Nanobody recognition of an Rrf2 family regulator

A helical surface that mixes aromatic and aliphatic side chains with lysines poses a double problem: a binder must cover the nonpolar groups while leaving charges and hydrogen-bonding groups a partner or access to water. The site in this case lay on an Rrf2 family transcriptional regulator from the Patescibacteria group. Nothing was measured experimentally; all structures and binding effects were computational predictions.

Target: MKEILKISSKTHHAVMMVSFLAGYKAKSATPTTLISKYLKLSQRYLEQVAKQLKKAGIIESYRGSAGGYRLKKKNVSMLDIIEAIEGPIKILHCVGGACNIRHKCPSKDIWPKMQKEITKSLSKIKIV

Starting nanobody: EVQLVESGGGLVQPGGSLRLSCAASGGTSSRILWGWFRQAPGKEREFVAAIIVEDGHTAYADSVKGRFTISADNSKNTAYLQMNSLKPEDTAVYYCAKITTPFSVDWGQGTLVTVSS

The two are predicted to dock like this:
């Protein structure tokens, strides 16, 4: 079985973490130990996922003996999470980059349009 | 539809105790998390306690550790919060939440707890 479009395990876990935090609707931190136990992820791995989400401005961390995380961004889409974990979506290396034969390329318009529609669709899927 | 009903709130003197209950109608899952949250007037909603029914794992906010105990009775689809050694700072509307997946959270309407002499 071949998978044309496959999100990483890390992106899947990031979606789960953001969804879990959104459901709590608390402004105080949700303890890291609770998140890790419920999602069945090690605390170390959860912290790696959280680091990328923090860098993207989606969540913020709380200091203290309990530690924890809360949502920072009010509206979070599937696109936001994918880009936080995987980087910008790029279907083909020449889309949005340098292309030596772009004017002469028989498919020059297809891939940028496809990439645009994919990113548009993912931005409409709200996680928060 | 899952509906949650909190009960057990009221007025209590400092040092007293209360037991909150949260009963859910419907909803089944292999992995249930119950949570208690509170919101004092003019303050943001904050985490109080949680229990994962499957393995009994509990977590508490530092401010309530040693004083509050969360429990659940899965046969009654109910969670409890035993609150001992209550302080004026514990005055808030207490909300229960039932989480069956990271994507599915049900909330109660809240019960007021007032700790005052």
């Amino acid at each position: 079985m071949k998978e044309i479009l496959k999100i990483s395990s890390k992106t899947h876990h990031a979606v789960m973490m953001v969804s879990f935090l959104a459901g709590y609707k608390a402004k105080s931190a949700t303890p890291t130990t609770l998140i890790s136990k419920y999602l069945k992820l090690s605390q170390r791995y959860l912290e790696q996922v959280a680091k990328q989400l923090k860098k993207a401005g989606i969540i913020e961390s709380y200091r203290g003996s309990a530690g924890g995380y809360r949502l920072k961004k009010k509206n979070v889409s599937m696109l936001d999470i994918i880009e936080a974990i995987e980087g910008p979506i790029k279907i083909l290396h020449c889309v949005g980059g340098a292309c030596n034969i772009r004017h002469k390329c028989p498919s020059k318009d297809i891939w940028p349009k496809m990439q645009k529609e994919i990113t548009k669709s993912l931005s409409k899927i709200k996680i928060v | 539809e899952v509906q949650l009903v909190e009960s057990g709130g009221g007025l209590v003197q400092p040092g007293g105790s209360l037991r909150l209950s949260c009963a859910a109608s419907g909803g089944t899952s292999s992995r249930i998390l119950w949570g208690w949250f509170r919101q004092a007037p003019g303050k943001e909603r904050e985490f109080v306690a949680a229990i994962i029914v499957e393995d009994g794992h509990t977590a508490y906010a530092d401010s309530v550790k040693g004083r509050f105990t969360i429990s659940a009775d899965n046969s009654k689809n109910t969670a409890y919060l035993q609150m001992n050694s209550l302080k004026p700072e514990d005055t808030a509307v207490y909300y229960c939440a039932k989480i069956t997946t990271p994507f599915s959270v049900d909330w109660g309407q809240g019960t007021l707890v007032t700790v005052s002499s």

Numbering ran sequentially along each chain, without an antibody scheme. In the starting model, the first lead, the binder's three CDR loops gathered around target F20, Y24, L34, K37 and Y38, while its framework met the target loop from K25 to P31.

1. I52→L, in CDR2, ranked worse than the starting design. Isoleucine had rested against target L34, K37 and Y38, whereas leucine reached only the latter two. Binder D55 gained a salt bridge to target K37, but binder R31 lost its hydrogen bond to that residue's backbone. Since the two side chains are isomers, the position of the branch probably mattered.

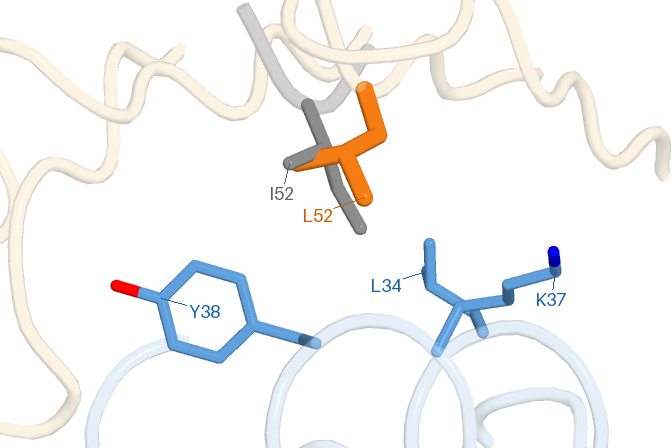
I52→L is shown with the old side chain gray, the new one orange, and target L34, K37 and Y38 blue. Only one of the repeated predictions is pictured each time, with dashes for its possible hydrogen bonds; only those that persist from model to model count as bonds in the text.

2. With R31→T/A59→W/V105→T, predicted affinity fell sharply, and no reliable binding arrangement emerged. In CDR1, R31 had hydrogen-bonded to the backbone of target K37 and Y38, while binder A59 and V105 had touched target L34 and G23, respectively. Lost arginine bonds or crowding by tryptophan were plausible causes, but could not be separated.

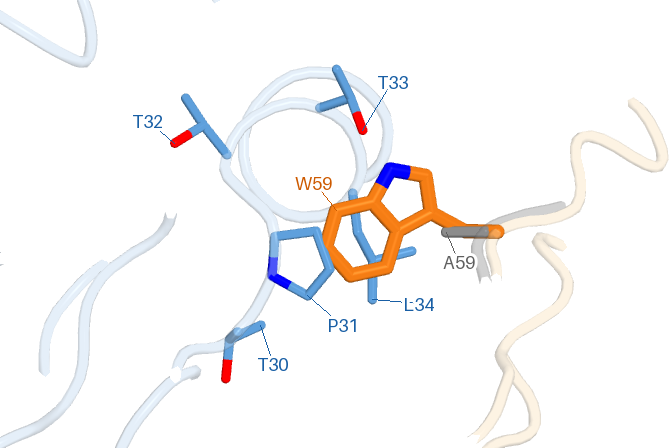
A59→W is superimposed on the earlier pose beside target P31, T33 and L34.

3. L33→F had a strongly negative predicted effect and left the binder's placement uncertain. This CDR1 leucine had nestled among target F20, Y24, L34 and Y38. Although a phenyl ring suits such neighbors chemically, it was probably too large and rigid for the space.

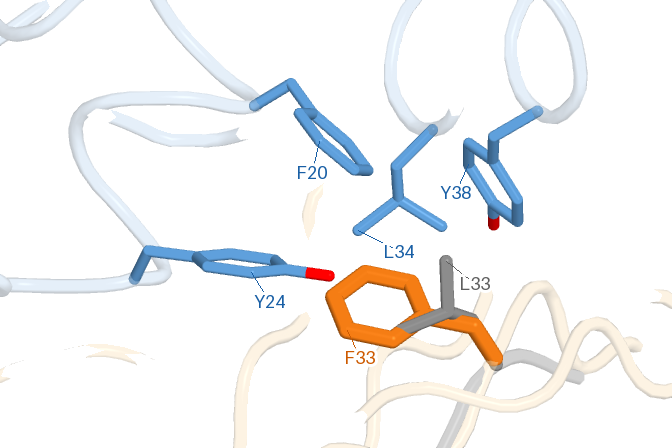
L33→F is overlaid on the earlier pose among target F20, Y24, L34 and Y38.

4. The CDR3 pair F103→Y/V105→A outperformed the starting design in silico and became the current lead. The ring at 103 shifted from target V15 to M16 while keeping S19, and alanine still touched target G23. Binder P102 gained a backbone-to-backbone hydrogen bond with target F20. The loop seemed to settle more favorably, though neither replacement could be credited alone.

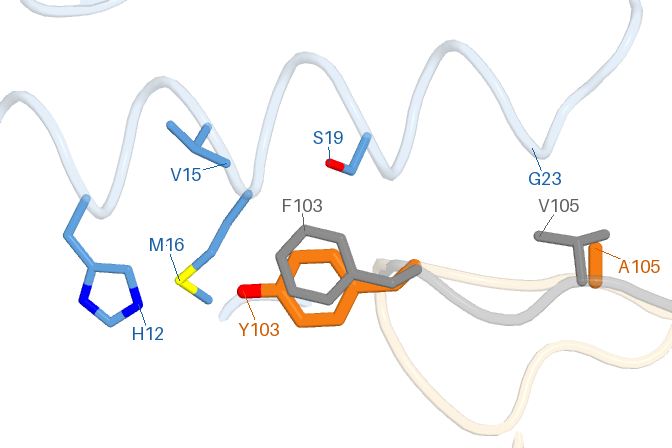
F103→Y/V105→A appears with target H12, V15, M16, S19 and G23.

5. T101→N left predicted affinity about the same and was not retained. Both residues bonded to target Y38 through their own backbone, which may explain why the side chain mattered little. Neighboring binder T100 lost its backbone bond to that tyrosine without evident cost.

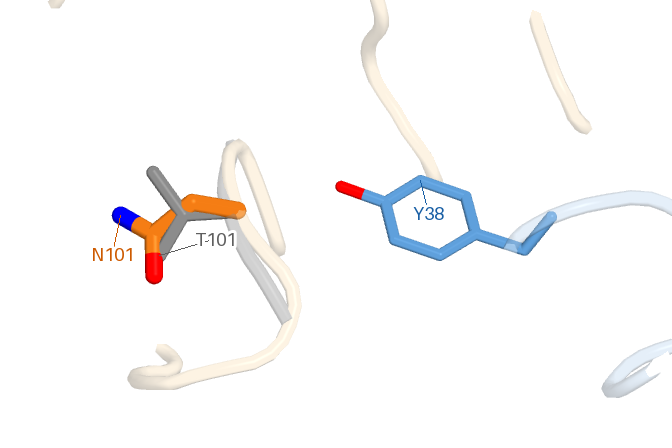
T101→N is shown beside target Y38.

6. R31→Q/I52→A/A105→S ranked far worse than the current lead, and the complex could not be modelled with confidence. The variant removed the arginine that bonded to the target backbone, trimmed the side chain covering target L34, K37 and Y38, and added a hydroxyl at the position facing target G23. Any of these could have contributed.

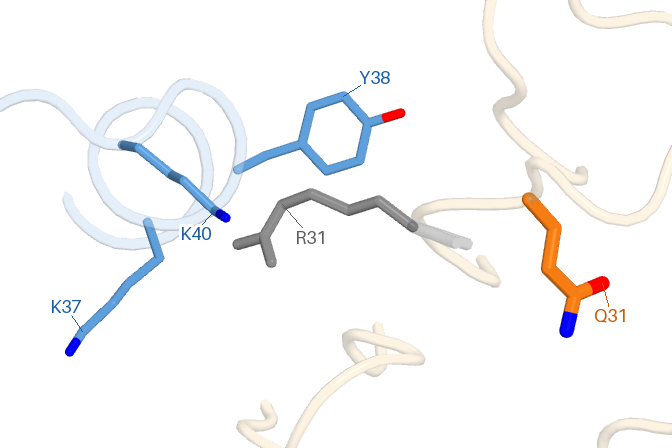
R31→Q is placed on the earlier pose near target K37, Y38 and K40.

7. The modelled interaction got weaker with I99→L/Y103→N. At CDR3 position 99, leucine kept target F20 and Y38 but lost Y24; at 103, asparagine kept target S19 but lost M16. The backbone bonds from binder T100 and T101 to target Y38 also disappeared. Reduced nonpolar coverage and a loosened loop offered a likely explanation.

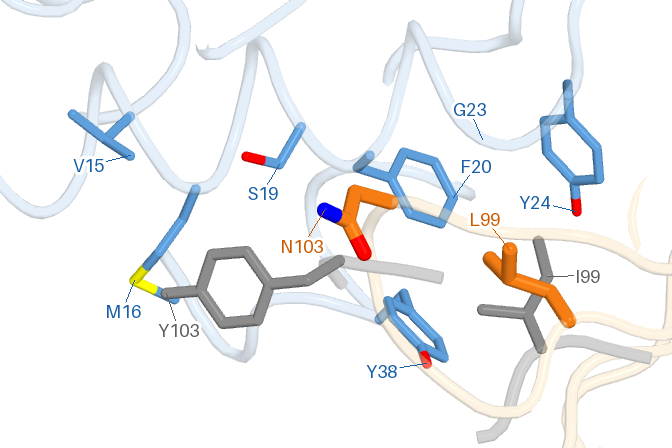
I99→L/Y103→N is drawn with target M16, S19, F20, Y24 and Y38.

8. With I99→R, predicted affinity rose, and the replacement joined Y103 and A105 in the current lead. Arginine gave up contact with target Y38 but still lay against F20 and Y24, and it added a hydrogen bond to the F20 backbone. Its aliphatic stem can pack against rings while its tip donates to a carbonyl, a combination that apparently outweighed contacts lost elsewhere.

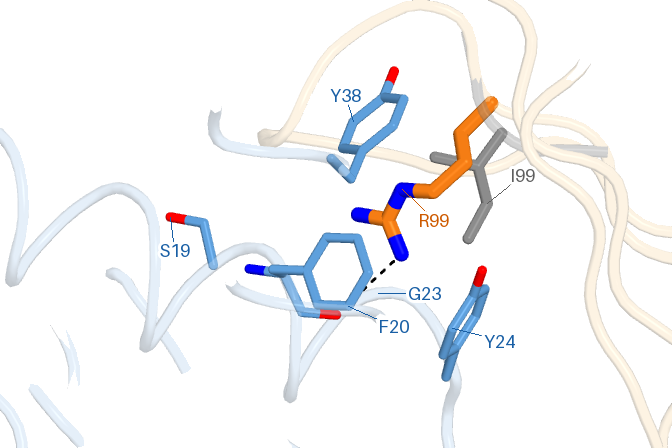
I99→R is shown among target F20, G23, Y24 and Y38.

9. H57→F, in CDR2, ranked level with the current lead and was not adopted. Phenylalanine preserved histidine's contacts with target L34 and K37 and extended to T33, but the broader contact brought no clear predicted benefit.

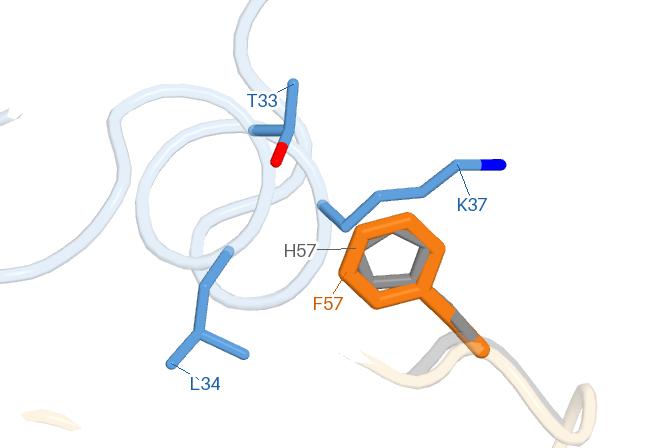
H57→F appears beside target T33, L34 and K37.

10. I52→V/R99→F/Y103→V underperformed in silico. Valine at 52 lost target L34 and K37. Phenylalanine at 99 touched more of the target but could not reproduce arginine's bond to the F20 backbone. Binder Y103, which in the current lead bonded to target H12 and touched M16, gave way to a valine reaching only S19. The added packing at 99 apparently did not offset these losses.

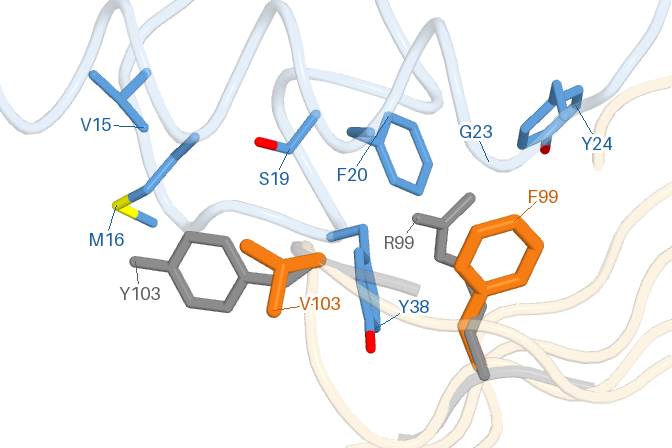
R99→F/Y103→V is drawn with target M16, S19, F20, Y24 and Y38.

11. The predicted effect of S30→T was neutral, so the current lead stood. Neither residue at this CDR1 position made lasting contact with the target, leaving the extra methyl group little to act on.

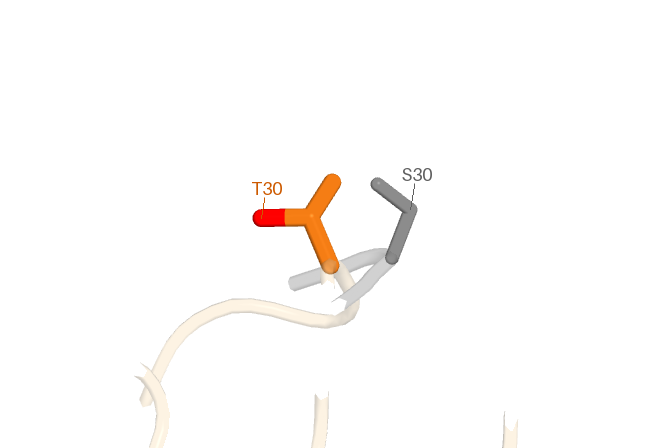
S30→T is shown with no target residue near enough to draw.

12. For I32→Y/L33→V, the predicted effect was negative. Isoleucine at 32 had only grazed target Y38, and tyrosine found no stable partner. The shorter valine at 33 kept target Y38 but lost F20. Hydrogen bonds from binder R31 to target K37 and from binder R45 to target K27 also vanished, suggesting a disturbance that spread beyond CDR1.

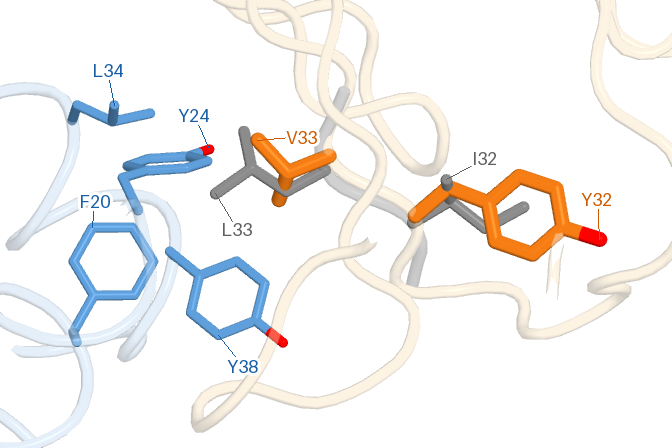
I32→Y/L33→V appears with target F20, Y24, L34 and Y38.

13. Predicted affinity fell with I52→L/Y103→W. As in the first variant, leucine lost target L34, and binder R31 lost its bond to target K37. Tryptophan surrendered tyrosine's contacts with target H12 and M16 and merely brushed S19 and G23. Because leucine had been unfavorable alone, tryptophan's share remained uncertain.

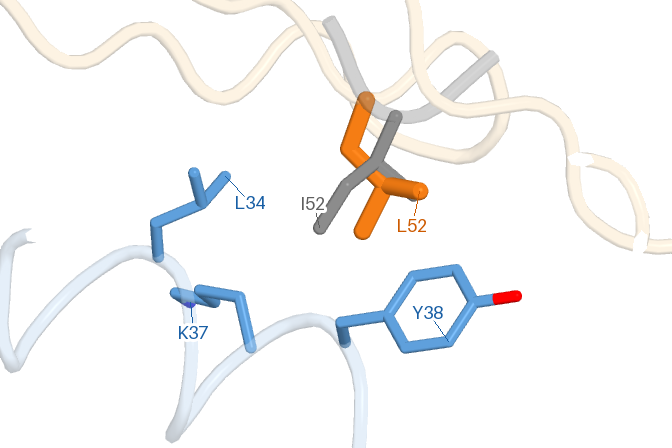
I52→L is shown against target L34, K37 and Y38.

14. I32→S/A59→L/R99→L underperformed by a wide margin in silico, yielding no dependable pose. Leucine at 99 could not supply arginine's bond to target F20. The variant also enlarged an alanine that had touched target P31 and made position 32 polar, so several causes were possible.

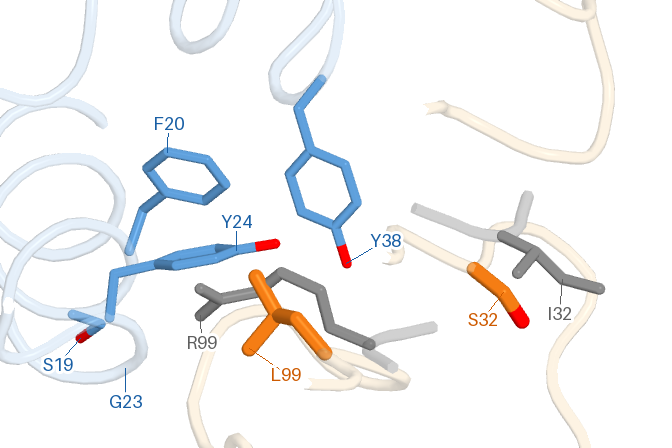
I32→S/R99→L is superimposed on the earlier pose with target F20, Y24 and Y38.

15. T100→W weakened the modelled interaction. Despite its size, tryptophan only skimmed target Y38, as threonine had, and binder framework residue W107 lost its hydrogen bond to the backbone of target G23. The bulk may have shifted CDR3 without adding useful contact.

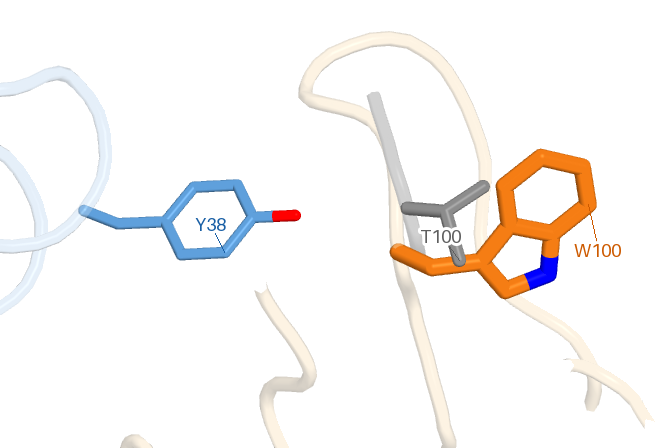
T100→W is drawn next to target Y38.

16. I32→F ranked worse. The marginal contact with target Y38 disappeared, as did the bonds from binder R31 to target K37 and binder R45 to target K27. The variant carrying tyrosine here had lost the same bonds, suggesting that an aromatic ring at 32 disturbed how the binder was seated.

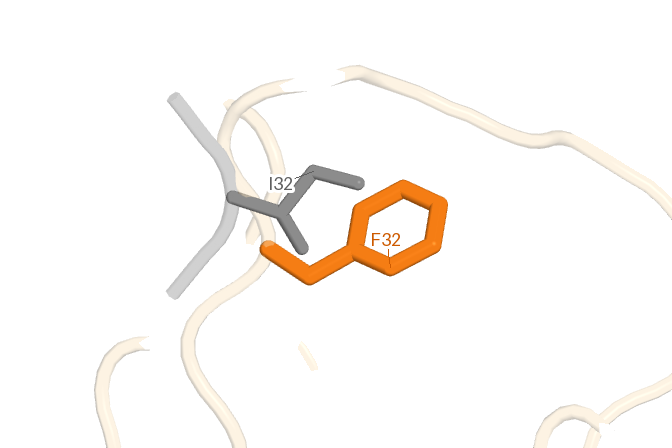
I32→F appears without target residues, none being close enough to draw.

17. With S29→G/H57→F/T101→N, the modelled interaction got stronger, and all three replacements were kept. Phenylalanine again added target T33, asparagine preserved the backbone bond to target Y38, and binder A105 gained target Y24. Position 29 had no persistent target contact before or after. Since the other two replacements had been neutral singly, glycine's flexibility or the combination may have helped; the contacts did not settle which.

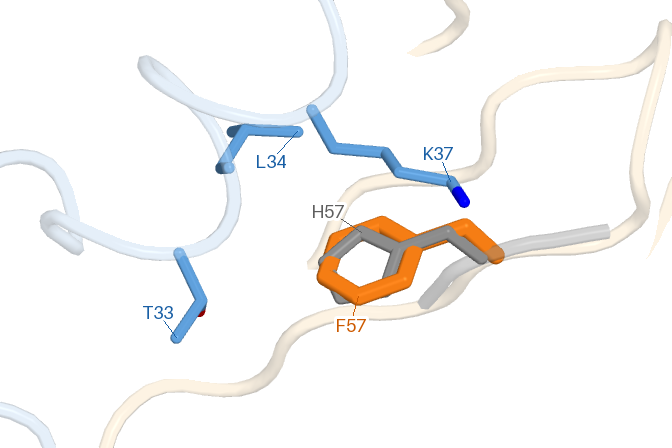
H57→F is shown with target T33, L34 and K37.

This last variant was the best overall. Carrying S29→G/H57→F/I99→R/T101→N/F103→Y/V105→A, it ranked far better than the starting nanobody, and its interface was predicted with confidence.

Final nanobody: EVQLVESGGGLVQPGGSLRLSCAASGGTGSRILWGWFRQAPGKEREFVAAIIVEDGFTAYADSVKGRFTISADNSKNTAYLQMNSLKPEDTAVYYCAKRTNPYSADWGQGTLVTVSS

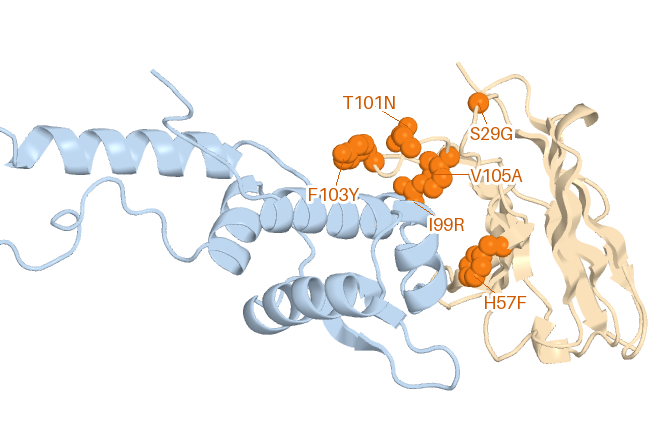
The whole final complex is shown with the target pale blue, the binder pale orange, and side chains differing from the start as orange spheres.

The predictions favored closely fitted aliphatic side chains over target F20, L34 and Y38, namely binder L33 and I52, flanked by hydrogen-bond donors reaching the target backbone. Arginine at 99 was the only replacement to improve the ranking alone. Binder R31 appeared to play a similar role, although it was replaced only alongside other residues. Tyrosine at 103, near target M16 and S19, was favored together with alanine at 105, and binder G29, F57 and N101 were favored as a set. The unchanged framework residues F37, E44, R45, F47, D62 and W107 carried much of the remaining interface.

The predictions disfavored altered branching at binder position 52 and the aromatic replacements tried at 32, 33 and 100. Variants that enlarged A59 or removed R31 ranked far worse, with the blame unresolved. Added hydrophobic bulk was no dependable route to higher predicted affinity; the models preferred matched shape and preserved hydrogen bonds to the target backbone.